Engineer: An exposed phenylalanine sits on a helix of the Streptomyces immunity protein Imm1, with acidic residues nearby. What happens as we edit a nanobody aimed at that site?

The target sequence is: MFEIRVICDPADADRVTAALTTAFAIGDARRYPTRDGKRTRLYLAADHHPAPKDWPTPEQAYASAPSINSEIGWTACTLATAECFTELDREFYLRKAALLDRIALLDEPAGTDGDATDTAFAAAVYLLDIDQPGVICDPRAYVRQQYARLHDQ

The starting nanobody is: QVQLQESGGGLVQAGGSLRLTCALSERTYRIYRIGWFRQPPGKEREFVASLRWYRGKAHYTDSVKGRFTISRDNAENTLYLQMNSLKTEDTAVYYCAAADYYSASDKDSFNYWGQGTQVTVSS

Modelled complex:
């Protein structure tokens, strides 16, 4: 655990904080003006991102998942009922990525690198882009880990 | 913005071997396809070999199967092309190419390219 101290223009404070959150696990953040009032001091409690300790198998990650058909229906319905210009939440993207991973896993024992594999990878990358966990890992393994954690909590 | 840098090209006699190296400028989880292309003199650039970065079988154009091997080293963030039993028709500029999710709208699209390395096979 360590503290990051930054002096920057007030207009940059949010962008700097966002960039630092990509690199580190950021806890409490405090902001104060400088003595001349022209800049901002940031004090950010920080730690390294935790390394993933478990990489569940697909069987472990999806043991309690609803059927593939049920998740297709939920995904389609959620998209169809979303308001224009409304962002869907993280749970939607996690469940979509997990669904696509499960579909790809059905195809891959036949030894094909097909469109399902590419689609599952893309959805997994999108979840990583949302979470920005600061680790470099197989995106589909990340989806399985996050999906398993969703059902444990 | 990943950057690709090829090395290992040169002049070699037919029947010989070369190993091409492609260094990626940064580690990223977003590269899903990476491969090699070549442009023979006076011809269009053509596919040689590719693989998915995290999983998948290598794919080769028919003319190089059994002679060329594509591989990667995740720790060094590096792609290789081992070229054996070289023929004069393998003479070309060889390019490393990569595709990430946001740039690969088509299944065969590659959006990051190296500068190329010359391979010349003499008889």
């Amino acid at each position: 655990m360590f503290e990051i101290r930054v002096i920057c223009d007030p207009a940059d404070a949010d962008r700097v904080t966002a960039a630092l959150t990509t690199a580190f696990a950021i806890g409490d953040a405090r902001r104060y003006p400088t003595r001349d009032g022209k800049r901002t001091r940031l004090y950010l409690a920080a730690d390294h991102h935790p390394a993933p300790k478990d990489w569940p198998t697909p069987e472990q990650a999806y043991a309690s998942a609803p059927s593939i058909n049920s998740e297709i229906g939920w995904t389609a319905c959620t998209l169809a009922t979303a308001e224009c210009f409304t962002e869907l939440d993280r749970e939607f993207y996690l469940r979509k990525a997990a669904l696509l991973d499960r579909i790809a896993l059905l195809d891959e024992p036949a030894g094909t690198d097909g469109d399902a594999t590419d689609t599952a990878f893309a959805a997994a990358v999108y979840l990583l882009d949302i979470d920005q966990p600061g680790v470099i890992c197989d995106p589909r393994a990340y989806v399985r880990q996050q999906y398993a954690r969703l059902h444990d909590q | 913005q990943v950057q690709l840098q090829e090395s290992g090209g040169g002049l070699v006699q037919a029947g010989g071997s070369l190993r091409l190296t492609c260094a990626l400028s940064e580690r990223t989880y977003r590269i899903y396809r990476i491969g090699w292309f070549r442009q023979p003199p006076g011809k269009e650039r053509e596919f040689v070999a590719s693989l998915r970065w995290y999983r998948g079988k290598a794919h080769y154009t028919d003319s190089v199967k059994g002679r060329f091997t594509i591989s990667r080293d995740n720790a060094e963030n590096t792609l290789y092309l081992q070229m054996n039993s070289l023929k004069t028709e393998d003479t070309a500029v060889y390019y490393c190419a990569a595709a990430d999710y946001y740039s690969a709208s088509d299944k065969d699209s590659f959006n990051y390219w190296g500068q190329g390395t010359q391979v010349t096979v003499s008889s």

Analyst: That residue is the target's Phe121. Numbering runs sequentially along each chain, without an antibody scheme. All structures and outcomes here are computed predictions, and real binding may differ.

Engineer: Take Tyr54Ala. This CDR2 tyrosine rests against the target's Phe121, Cys137, Asp138 and Pro139, and hydrogen-bonds to the Cys137 backbone.

Analyst: The mutant ranks lower than the starting design, and no reliable pose emerges. A methyl group probably cannot replace either the ring's packing or its hydrogen bond.

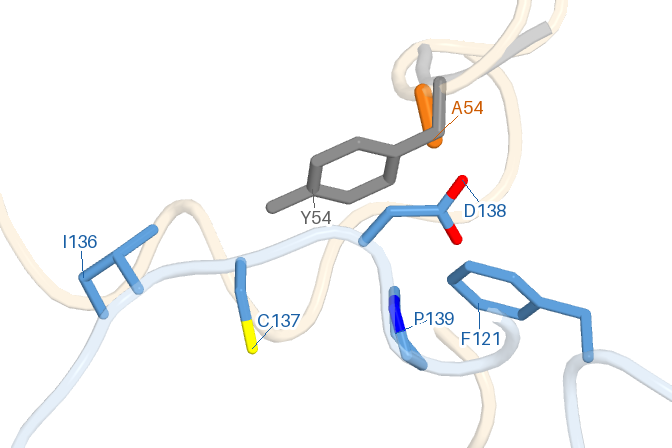
Tyr54Ala overlaid on the earlier pose, with the old side chain gray, the new one orange, and target residues including Phe121, Cys137 and Pro139 blue. Here and below, any dashes link polar atoms that lie close in one sampled model; the discussion ignores those that don't recur across predictions.

Engineer: What about Arg30Met with His59Tyr? Arg30 in CDR1 forms a salt bridge with the target's Asp129, while His59 in CDR2 has no stable contact.

Analyst: The pair underperforms in silico, and its placement is uncertain. Methionine cannot keep the salt bridge, which may explain this, but either edit could contribute.

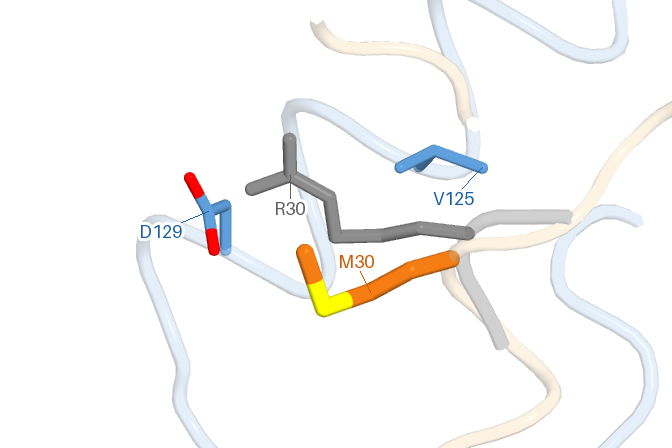
Arg30Met beside the target's Val125 and Asp129.

Engineer: And Arg55Leu with Tyr102Ser? Arg55 in CDR2 lies near the target's Arg144, and Tyr102 in CDR3 only grazes the target's Tyr126 and Asp129.

Analyst: This mutant outperforms the start in silico and becomes the working design. Leu55 packs against the target's Glu108, while Ser102 makes no lasting contact. The binder's Tyr101 gains packing on Phe121, and its Lys57 loses a backbone hydrogen bond to the target's Asp113. Relieving repulsion between the arginines plausibly helps, though neither edit can take the credit alone.

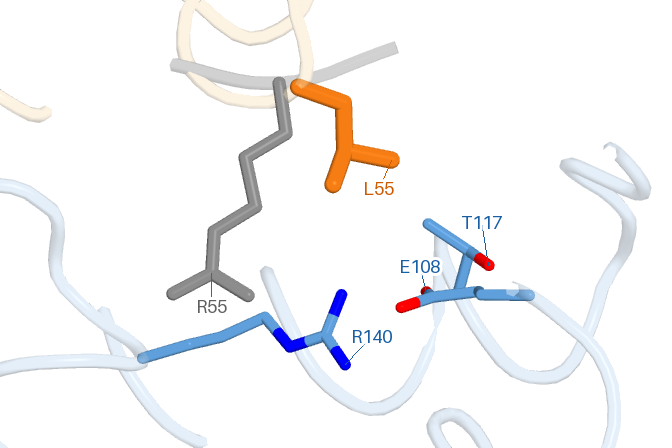
Arg55Leu near the target's Glu108, Thr117 and Arg140, with the old binder overlaid on the new pose.

Engineer: How does Arg30Asn fare, at the position paired with the target's Asp129?

Analyst: It ranks far below the working design, with no dependable pose. Asparagine is short and neutral. Like methionine it lacks a positive charge, so the salt bridge probably matters.

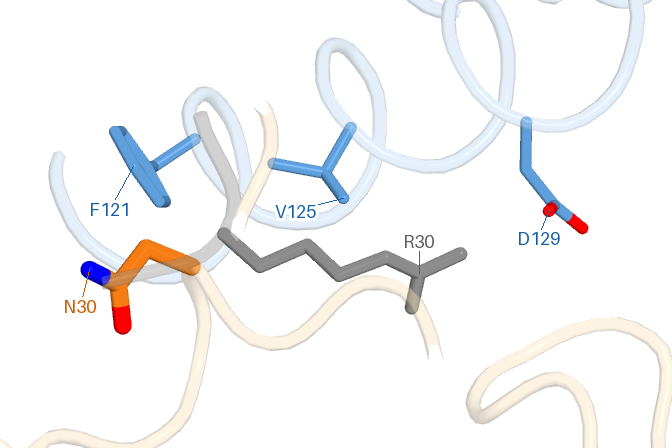
Arg30Asn with the target's Phe121, Val125 and Asp129.

Engineer: Consider Tyr54Ser with Lys107Asn. Tyr54 still lies between the target's Phe121 and Pro139, and Lys107 in CDR3 forms a salt bridge with the target's Asp115.

Analyst: Together they underperform badly in silico, leaving the binding mode unresolved. Serine has a hydroxyl but lacks the ring's reach, and asparagine removes a charge pair. The two effects cannot be separated.

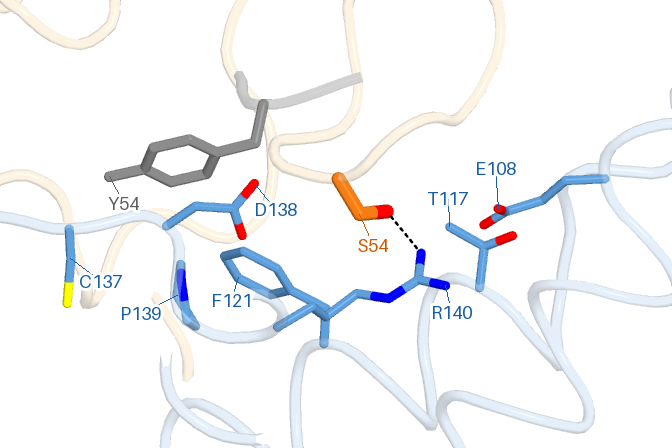
Tyr54Ser amid target residues including Phe121, Cys137, Asp138 and Pro139.

Engineer: What does Tyr32Leu do? This CDR1 tyrosine packs against the target's Asp118 and Phe121 and hydrogen-bonds to Asp118.

Analyst: The mutant ranks higher and is now the working design. Leucine touches both residues without the hydrogen bond. That bond appears dispensable, and a smaller hydrophobic side chain may fit better beside Phe121.

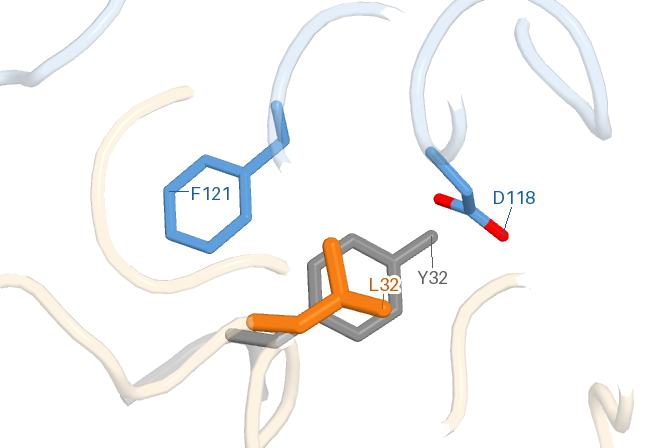
Tyr32Leu next to the target's Asp118 and Phe121.

Engineer: Then Ser103Arg, at a CDR3 position with no persistent target contact?

Analyst: It outperforms the working design in silico, so the edit carries forward. Arginine makes no stable contact either, leaving the gain unexplained by contacts. Extra positive charge might suit this acidic surface at a distance.

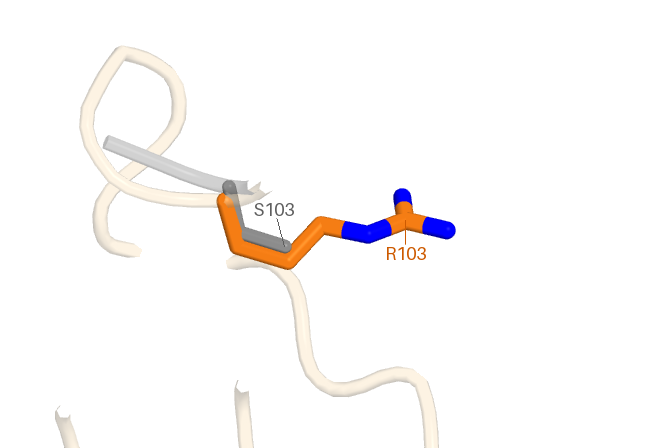
Ser103Arg, with no target residue close enough to draw.

Engineer: What about Tyr101Ser? This CDR3 ring covers the target's Phe121, Ala122 and Val125.

Analyst: The ranking falls sharply, and the model cannot place the binder with confidence. Small, polar serine likely leaves that hydrophobic helix face uncovered.

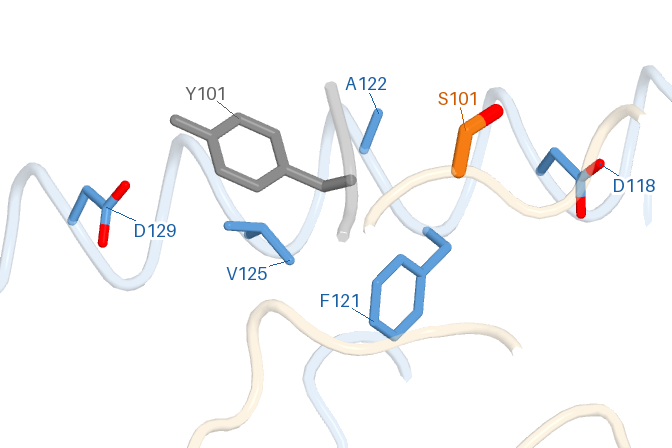
Tyr101Ser overlaid on the earlier pose, near target residues including Phe121, Ala122 and Val125.

Engineer: And Ser105Tyr, where the CDR3 serine has no regular partner on the target?

Analyst: That mutant ranks much lower and yields no trustworthy pose. The contacts do not say why, though a bulky ring could crowd the interface or reshape the loop.

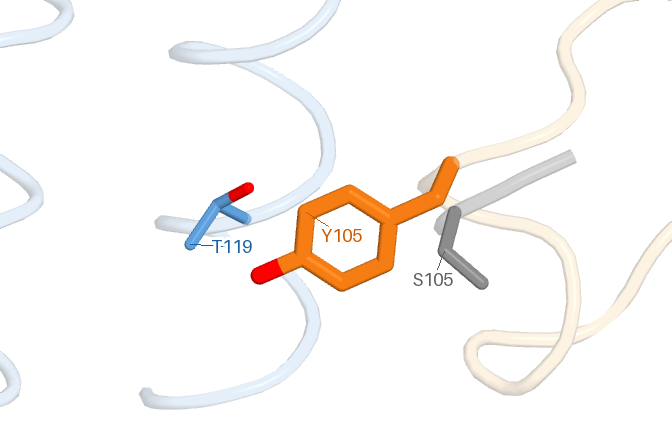
Ser105Tyr overlaid on the earlier pose, near the target's Thr119.

Engineer: How about Lys57Glu? In the working design this CDR2 lysine hydrogen-bonds to the backbone of the target's Gly111, and both packs and forms a salt bridge with Asp113.

Analyst: It underperforms by a wide margin in silico, without a settled pose. Glutamate probably turns attraction to Asp113 into repulsion, and it cannot donate the hydrogen bond.

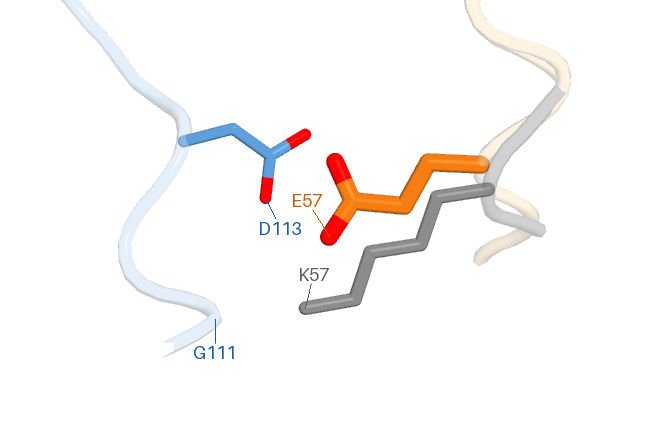
Lys57Glu overlaid on the earlier pose, beside the target's Gly111 and Asp113.

Engineer: What happens with Tyr54Arg, replacing the ring that touches the target's Phe121 and its Cys137 to Pro139 stretch?

Analyst: The mutant ranks far lower, and no convincing complex forms in the prediction. Arginine is large and donates hydrogen bonds, yet it loses ground as alanine does. The position seems to favor a neutral aromatic ring, even with Asp138 nearby.

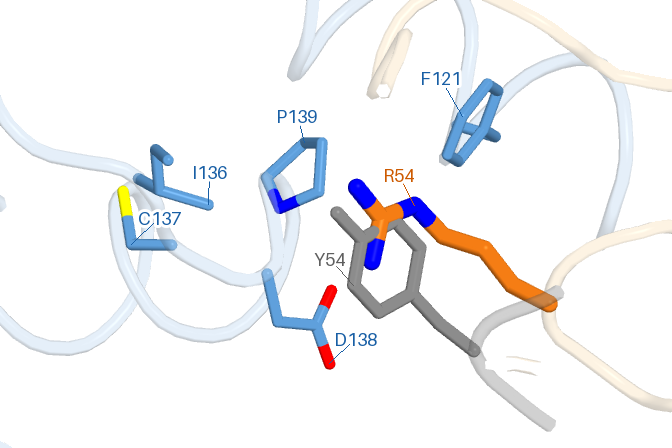
Tyr54Arg with the target's Phe121, Ile136, Cys137, Asp138 and Pro139.

Engineer: Take Ser105Tyr together with Ser109Phe. Neither CDR3 serine keeps a contact with the target.

Analyst: This pair also falls far below the working design, with an uncertain pose. Ser105Tyr does that alone, so all we learn about Ser109Phe is that it offers no rescue.

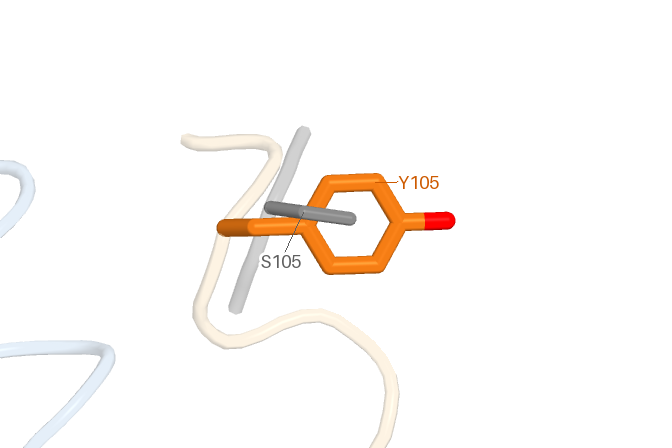
Ser105Tyr from the double mutant overlaid on the earlier pose, with no target residue near enough to draw.

Engineer: And His59Arg? The CDR2 histidine now just brushes the target's Asp113.

Analyst: It ranks about level, so the working design stays. Arg59 finds no stable partner. The binder's Lys107 gains a hydrogen bond to the Asp113 backbone, while its Arg52 loses packing on Asp113 and Lys57 loses its salt bridge there. These shifts may roughly cancel.

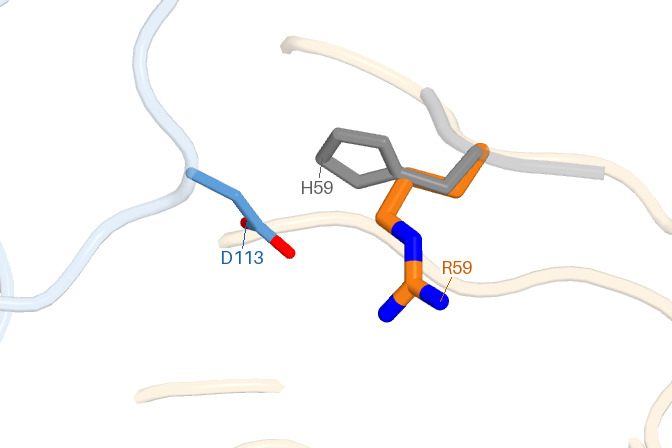
His59Arg near the target's Asp113.

Engineer: What of Tyr29Glu? This CDR1 tyrosine lies against the target's Val125, Leu128 and Pro139 and hydrogen-bonds to Asp129.

Analyst: In silico it underperforms heavily, and its pose is unreliable. Glutamate would bring negative charge to a hydrophobic patch beside an aspartate, likely costing both packing and the hydrogen bond.

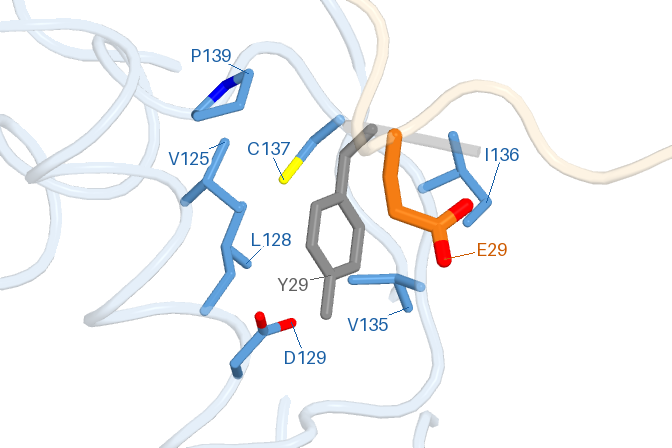
Tyr29Glu overlaid on the earlier pose, among target residues including Val125, Leu128, Asp129 and Pro139.

Engineer: And Ile31Tyr, where the CDR1 isoleucine makes only glancing contact with the target's Phe121?

Analyst: The mutant ranks much lower, with no well-defined placement. So slight a contact hardly explains that. Isoleucine may support the loop's shape in a way tyrosine cannot.

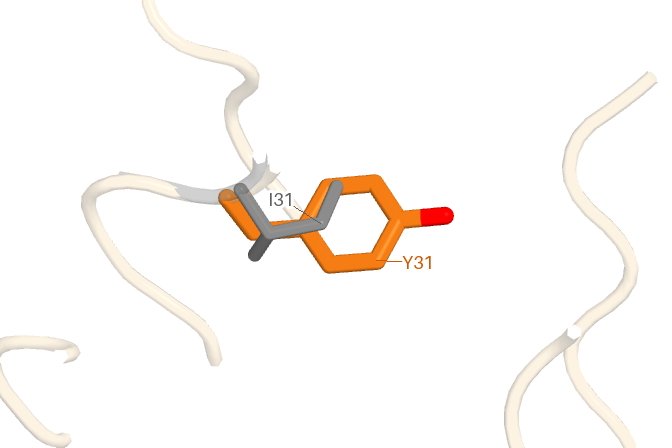
Ile31Tyr overlaid on the earlier pose, with no target residue in drawing range.

Engineer: Which design comes out best overall?

Analyst: The one carrying Tyr32Leu, Arg55Leu, Tyr102Ser and Ser103Arg. It ranks far above the start, although its predicted interface is only moderately confident.

Its sequence is: QVQLQESGGGLVQAGGSLRLTCALSERTYRILRIGWFRQPPGKEREFVASLRWYLGKAHYTDSVKGRFTISRDNAENTLYLQMNSLKTEDTAVYYCAAADYSRASDKDSFNYWGQGTQVTVSS

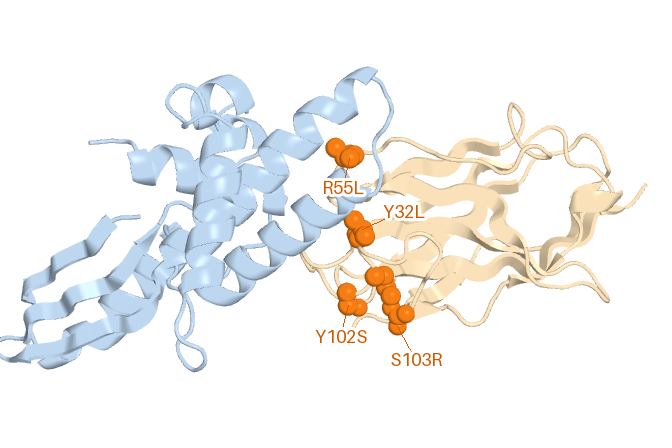
The final complex, with the target pale blue, the binder pale orange and side chains that differ from the start as orange spheres.

Engineer: So what does this target want from a binder?

Analyst: The predictions favor hydrophobic cover around the target's Phe121, Val125 and Pro139, supplied by binder tyrosines at 29, 54 and 101 and leucine at 32. Tyr29 and Tyr54 also add hydrogen bonds.

Around that core, they favor positive side chains facing the target's aspartates: Arg30 with Asp129, and Lys57 with Asp113. Arg33 with Asp118, Arg52 with Asp113 and Asp118, and Lys107 with Asp115 extend the pattern, though no mutant isolates their contributions. Position 55, which starts near the target's Arg144, may be better left neutral.

The predictions argue against small or charged replacements for those three tyrosines, removing the positive charge at 30 or reversing it at 57, and putting tyrosine at 31 or 105, even though those two positions make little contact.